Q: The target is a DUF4031 domain-containing protein from Betaproteobacteria, and the binder is a nanobody, numbered sequentially along its chain.

Target: MAVYVDDECIEWRGKVWCHMVADTPEELHIFAARIGLKRVWFQSQSNYPHYDITLSVRGRALQLGAILADRPTLLSCARELKRQIAVQQEVPAAQLTLVF

Starting design: QVQLVESGGGLVQPGGRLRLSCAASGFTSRISLMQWYRQSPGTERELVAAITMRGGLTDYGDSVKGRFTISRDNAKTTVYLEMNSLKPEDTATYYCSAEAGLKLYWGRGTQVTVSS

Predicted complex (target, then binder):
Amino acid sequence: MAVYVDDECIEWRGKVWCHMVADTPEELHIFAARIGLKRVWFQSQSNYPHYDITLSVRGRALQLGAILADRPTLLSCARELKRQIAVQQEVPAAQLTLVF
Amino acid sequence: QVQLVESGGGLVQPGGRLRLSCAASGFTSRISLMQWYRQSPGTERELVAAITMRGGLTDYGDSVKGRFTISRDNAKTTVYLEMNSLKPEDTATYYCSAEAGLKLYWGRGTQVTVSS
């Protein structure tokens, strides 16, 4: 159970961007809120769901217990996040009706 | 043994300038990022400036943007912090940090005091 940040960041539109992911969506969103990220910034439509963070936000994440991870680890984690999000969205409507 | 050695701190009047240096040595893994953090008593450590080693890309804390400049000398494995228009609020211990091999390394810090 962990939150991960990139060990390398990229330039995009004149800013340095890094990625933050976690083992589960719940952990990710709780941690993101703790460091001041808005839920709407979550890249849920990506093939690799994540938050984009600046170097300064990344530094704060590391101080609060996030772990440096290499790119293969981040990509693998993000793919697992996508799978988990998809499973959570597949609760059948008929099943929910029967529960009530 | 891995070392980060900061230098260039001192006492300066408001509006003054200082240049900090951080020399890195003993690393067996490639350094991906070098940074300056600062901490005043009773506060959390905050990011001041960061520079990527691959592309020289920089970022700054909001309170120092436009006043401070980070740079590096790849041949010496050294980073610098040019601090201009110093304010009493910039008084802190300044720490150099490096990221290498998925680990975070810290120097011992250098004191900067801005007072009249």

How does the design sit?

A: Every structure and binding effect here is computed, not measured. The nanobody covers a target helix and its neighbouring strands and loops. Its Leu33, Ala50 and Asp59 gather around target Leu55, and its Leu57 rests on target Glu11 and Val16. From CDR3, Glu99 forms a salt bridge with target Arg58, while Leu102 lies against target Asp7, Leu68 and Ala69. Framework residues Arg45 and Leu47 meet the helix at Gln63 and Ser56, respectively.

Q: This design is the parent sequence until a candidate beats it. What does the change S32G do in CDR1?

A: Predicted affinity holds about level, so the parent sequence stays. Ser32 only grazes target Asp7, and glycine makes no lasting contact, so there is apparently little to lose.

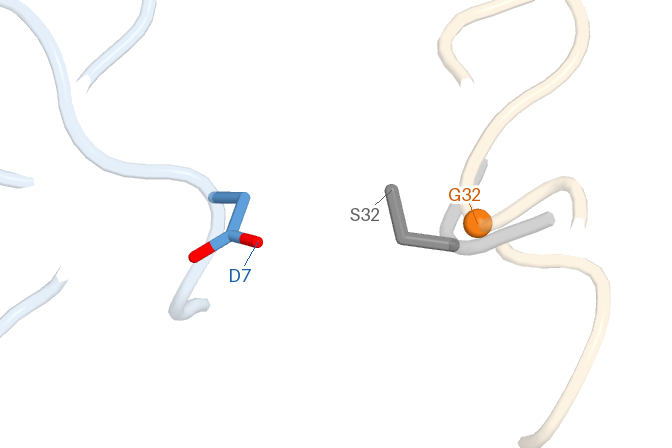
S32G near target Asp7, with the old side chain in gray, the new in orange and target residues in blue. Throughout, dashed lines are the polar contacts of just the one model drawn; some don't hold up in repeat predictions, and the text doesn't count them.

Q: What about L102F in CDR3?

A: Predicted affinity falls sharply. Leucine fits against target Asp7, Leu68 and Ala69, whereas the phenylalanine candidate has no reliable pose. Both side chains are hydrophobic, so that property alone seems insufficient.

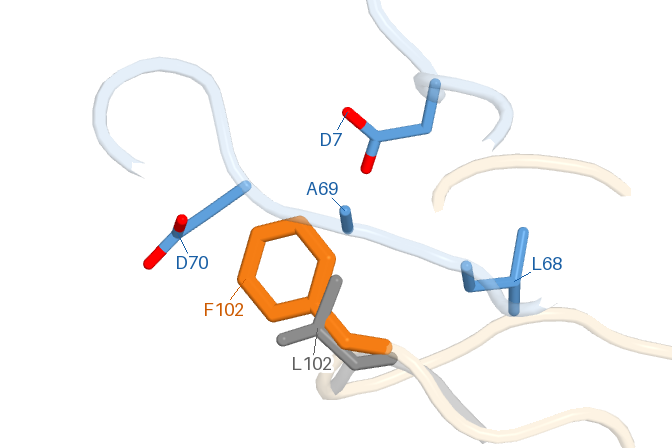
L102F with target Asp7, Leu68, Ala69 and Asp70.

Q: And E99Y, in the same loop?

A: It brings a large fall in predicted affinity. Glu99 pairs with target Arg58 and leans on Leu68. Tyrosine is bulkier and lacks the negative charge, which may be why no dependable pose emerges.

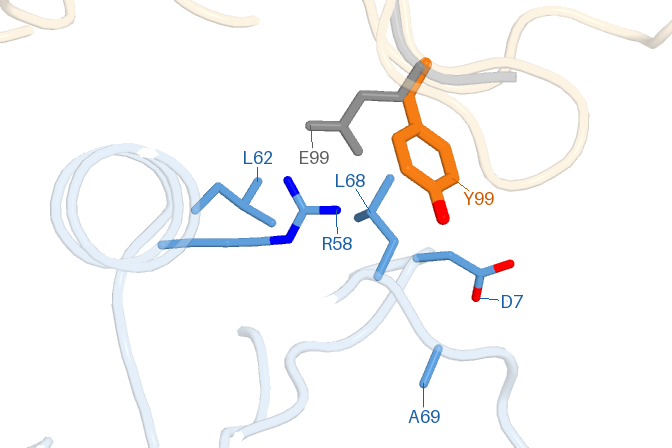
E99Y overlaid on the parent pose, with target Arg58, Leu62 and Leu68.

Q: How does L33Y fare in CDR1?

A: Predicted affinity falls a long way. Leu33 makes a nonpolar contact with target Leu55, but with tyrosine the complex becomes uncertain. The ring may be too large for this space.

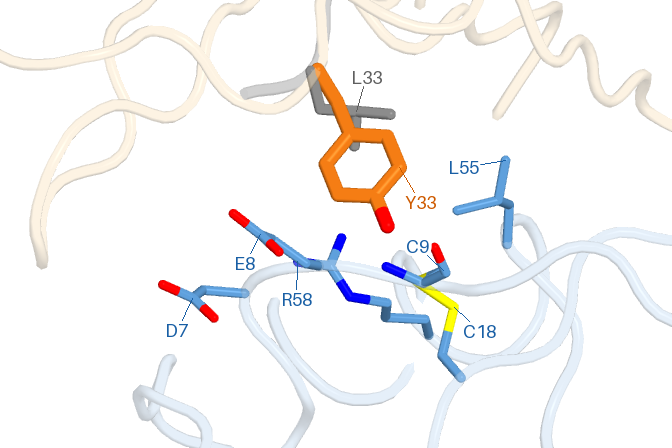
L33Y overlaid on the parent pose, with target Asp7, Leu55 and Arg58.

Q: What happens with L102M?

A: Predicted affinity falls, and the pose is unreliable. Methionine is nonpolar but unbranched and flexible, so it may settle less firmly than leucine against target Leu68 and Ala69.

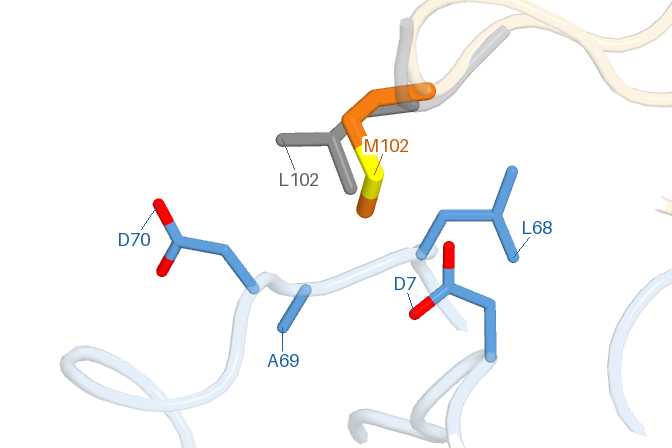
L102M beside target Asp7, Leu68, Ala69 and Asp70.

Q: And L102N?

A: The fall in predicted affinity is steep, with no trustworthy pose. Asparagine is close to leucine in size, but its polar amide probably makes a poor partner for target Leu68 and Ala69.

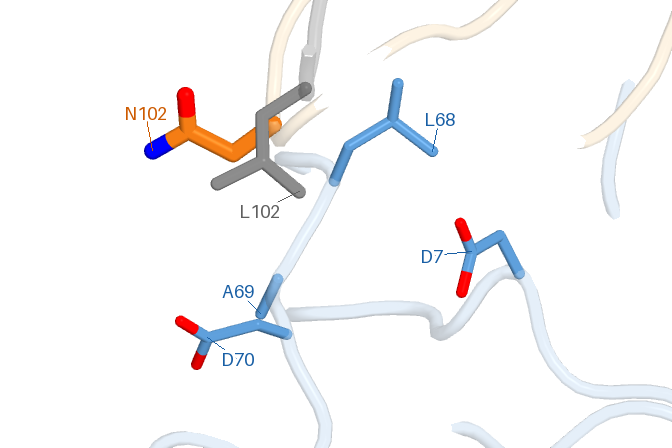
L102N among target Asp7, Leu68, Ala69 and Asp70.

Q: What does R54N do in CDR2?

A: Predicted affinity falls. The binder's Arg54 only brushes target Glu8, yet the asparagine candidate has no clear pose. So light a contact hardly explains this, though attraction between opposite charges could contribute.

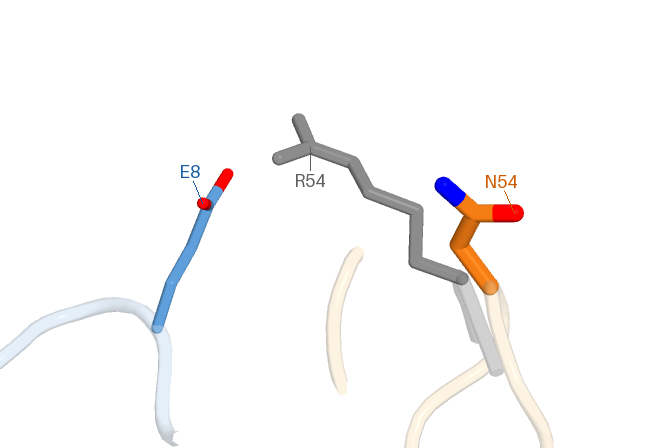
R54N overlaid on the parent pose, near target Glu8.

Q: What about E99K?

A: Predicted affinity falls heavily, and the binder's placement is uncertain. Lysine puts a positive charge where glutamate pairs with target Arg58, probably turning attraction into repulsion. The starting design is still the parent sequence.

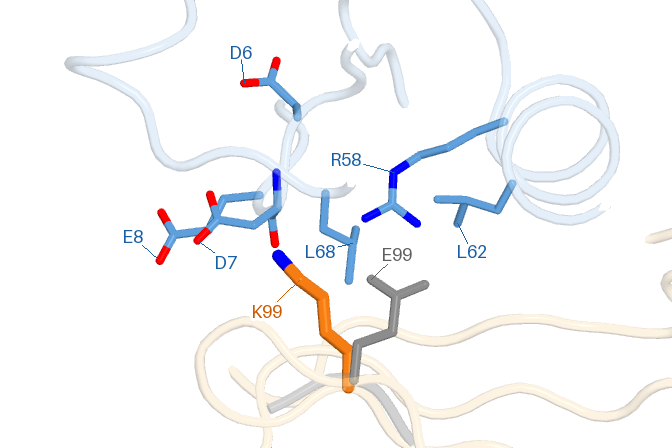
E99K overlaid on the parent pose, with target Asp7, Arg58 and Leu68.

Q: How does T58Y fare in CDR2?

A: Predicted affinity rises, and this candidate becomes the parent sequence. The binder's Thr58 just skims target Val16, and tyrosine adds only a light touch on Leu55. More happens elsewhere. The binder's Asp59 trades a hydrogen bond to the backbone of target Leu55 for one to Ser56. Framework Arg45 goes from a backbone hydrogen bond with target Gln63 to packing against it, and Leu47 reaches target Gly59. The benefit may come from this reseating along the helix.

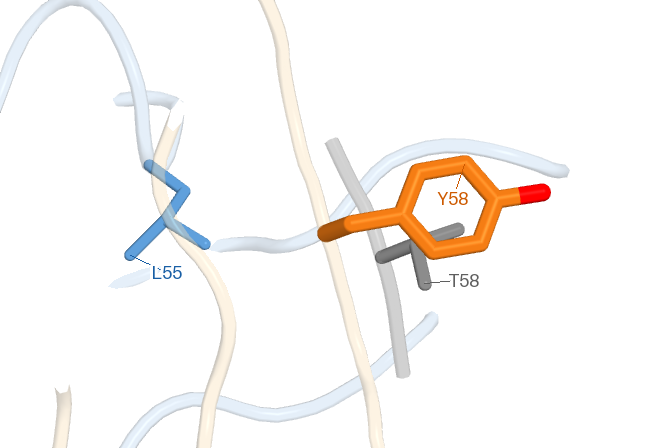
T58Y beside target Leu55.

Q: With that change in place, what does E99D do?

A: Predicted affinity falls, so glutamate stays. Aspartate keeps both the salt bridge to target Arg58 and the contact with Leu68, so the contacts do not explain the loss. Being one carbon shorter, it may reach them with poorer geometry.

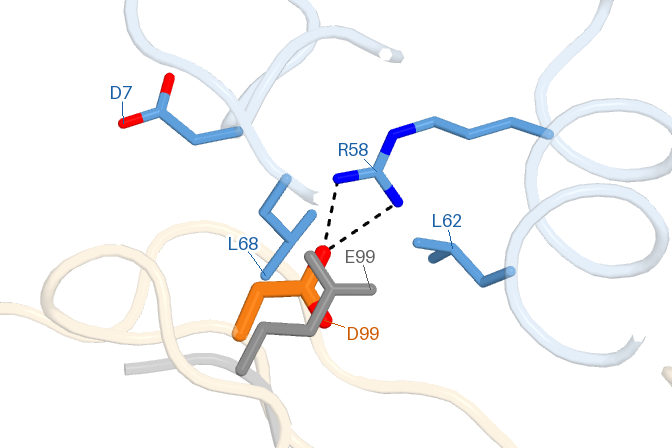
E99D with target Arg58, Leu62 and Leu68.

Q: And L102Y?

A: Predicted affinity rises, and the change joins T58Y in the parent sequence. Leucine here touches target Asp7, Leu68, Ala69 and Asp70. Tyrosine gives up Asp7 and keeps the rest, while framework Tyr37 gains a contact with target Gln63.

Q: Why would tyrosine differ from phenylalanine?

A: Its hydroxyl may suit a partly polar patch near target Asp70, although no hydrogen bond is evident. Phenylalanine was only tried without T58Y, however, so the background could also account for the difference.

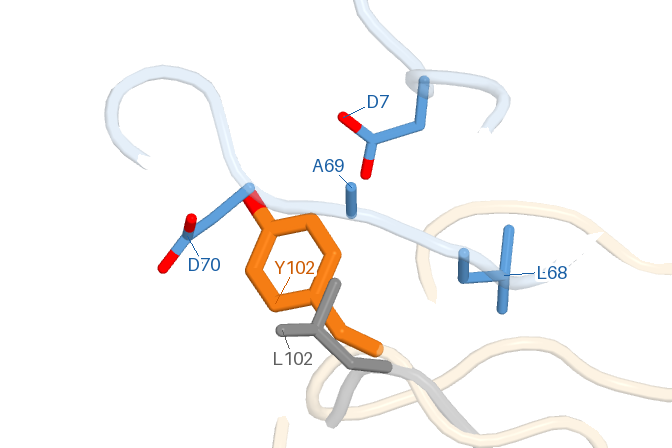
L102Y against target Asp7, Leu68, Ala69 and Asp70.

Q: What does L33I do?

A: It gives a rise in predicted affinity and is carried forward as well. Leucine in the parent sequence contacts target Leu55 and Arg58, while isoleucine lies against Asp7 instead. The two have the same volume, which suggests that shape matters: isoleucine branches closer to the backbone.

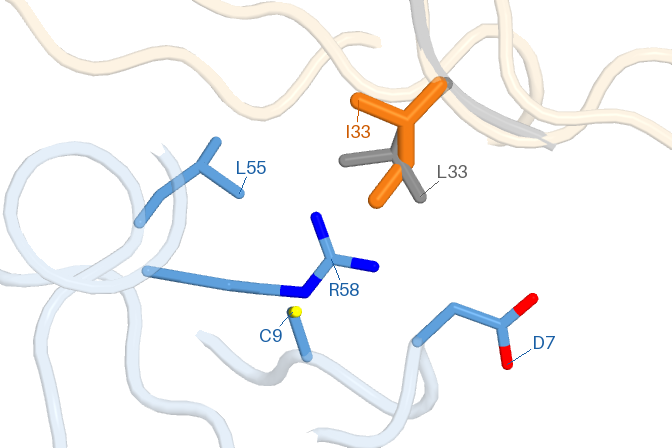
L33I with target Asp7, Cys9, Leu55 and Arg58.

Q: What about L57F in CDR2?

A: Predicted affinity falls, and leucine is retained. Leu57 spans target Ile10, Glu11 and Val16. Phenylalanine loses Ile10, and the binder's Ile33 also comes away from target Asp7. The flat ring seems to fit these strands less well.

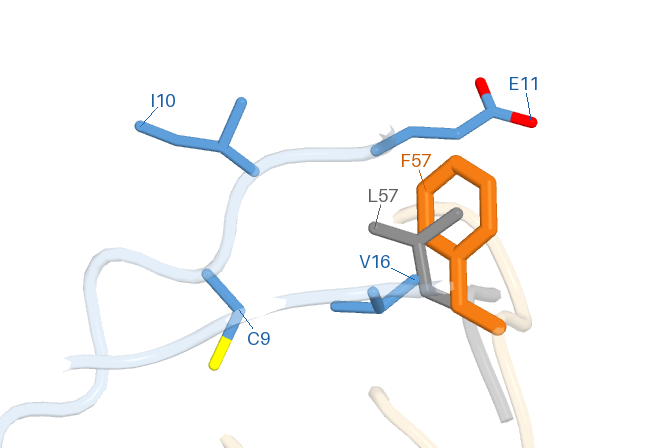
L57F beside target Ile10, Glu11 and Val16.

Q: And I33V?

A: Predicted affinity is essentially unchanged, so the parent sequence keeps isoleucine. Valine loses the contact with target Asp7 and only grazes Arg58. That Asp7 contact therefore looks dispensable, and the branching shared by valine and isoleucine may matter more.

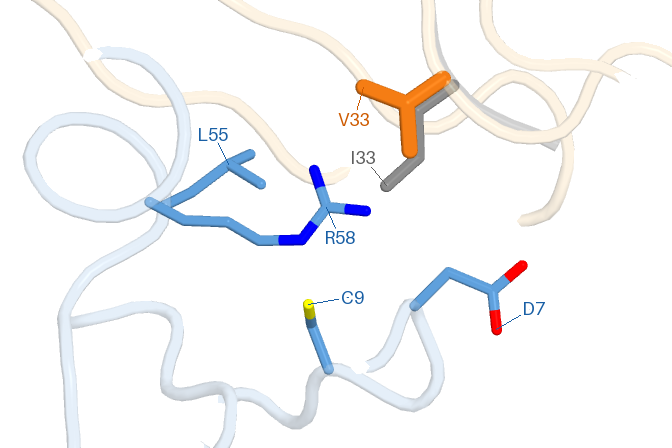
I33V with target Asp7, Cys9, Leu55 and Arg58.

Q: How does D59Y fare in CDR2?

A: Predicted affinity falls a great deal. The binder's Asp59 nestles against target Leu55 and Ser56, hydrogen bonding to both the backbone and side chain of Ser56. Tyrosine gives no reliable pose, plausibly because a large neutral ring cannot stand in for a compact carboxylate.

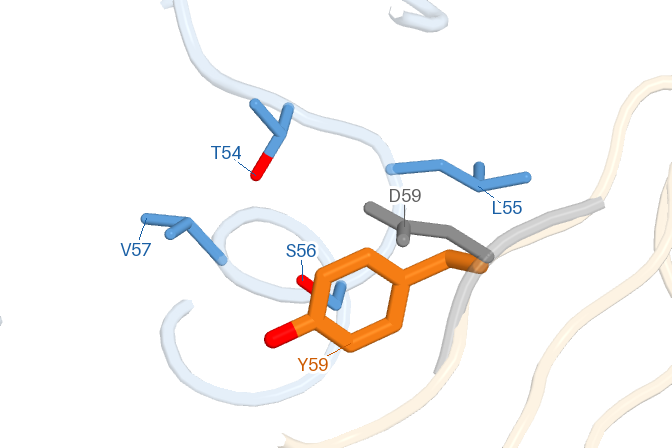
D59Y overlaid on the parent pose, with target Thr54, Leu55 and Ser56.

Q: What happens with D59S?

A: Predicted affinity falls steeply. Serine keeps the same packing and hydrogen bonds, and the only contact lost is between framework Tyr37 and target Gln63, which seems too little to explain it. Charge may matter: this is the start of a target helix, where exposed backbone NH groups generally favor a negative partner.

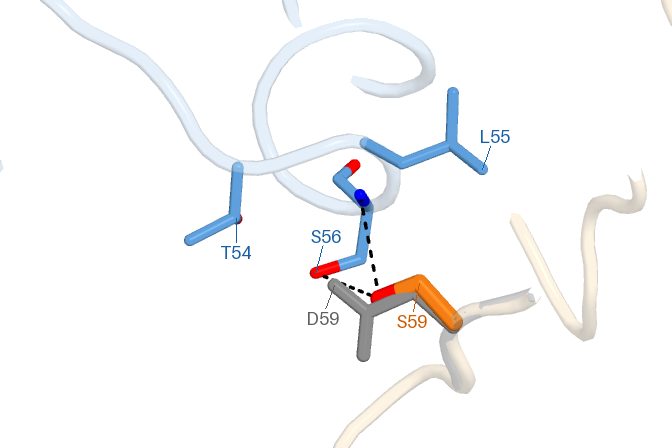
D59S next to target Thr54, Leu55 and Ser56.

Q: And D59R?

A: There is a large fall in predicted affinity, and no convincing pose. Arginine is long and positive, and mainly donates hydrogen bonds where aspartate accepts them. This also fits a preference for a small acid beside target Ser56.

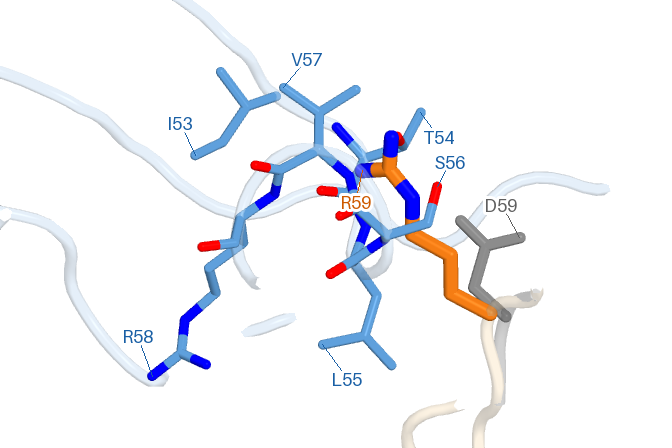
D59R overlaid on the parent pose, with target Leu55, Ser56 and Arg58.

Q: Which design comes out best overall?

A: The one carrying T58Y, L102Y and L33I. Its predicted affinity is far above that of the start, and its interface is modelled with confidence.

Final design: QVQLVESGGGLVQPGGRLRLSCAASGFTSRISIMQWYRQSPGTERELVAAITMRGGLYDYGDSVKGRFTISRDNAKTTVYLEMNSLKPEDTATYYCSAEAGYKLYWGRGTQVTVSS

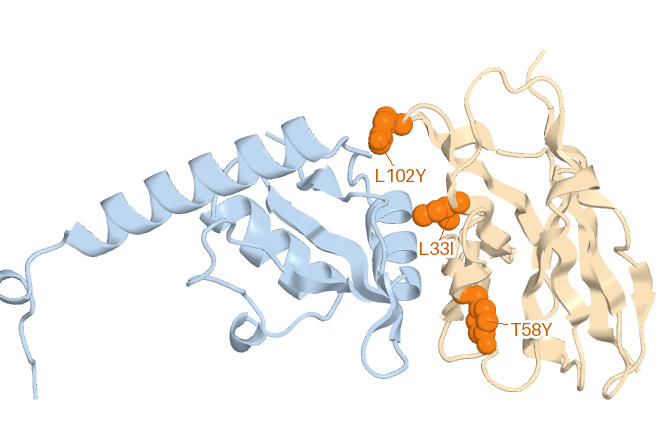
The final complex, with the target in pale blue, the binder in pale orange and the side chains that differ from the start as orange spheres.

Q: What does this target want from a binder?

A: The predictions favor two acidic anchors on the binder: Asp59 at the start of the target helix, by Ser56, and Glu99 against target Arg58. Every replacement tried at either position lowers predicted affinity, even those that keep the contacts.

Around these anchors, the predictions favor isoleucine or valine at binder position 33, leucine at 57 over target Ile10, Glu11 and Val16, and tyrosine at 58. With Tyr58 present, they favor Tyr102 over target Leu68, Ala69 and Asp70. The binder's Tyr37, Arg45, Leu47 and Ala50 line the helix and its Ser32 hydrogen bonds to target Asp7, though none of these is tested in the final design.

The predictions argue against removing or reversing either anchor's charge, shortening Glu99, swapping Arg54 for asparagine, and putting tyrosine at 33 or phenylalanine at 57. On the starting background, they also disfavor phenylalanine, methionine and asparagine at 102.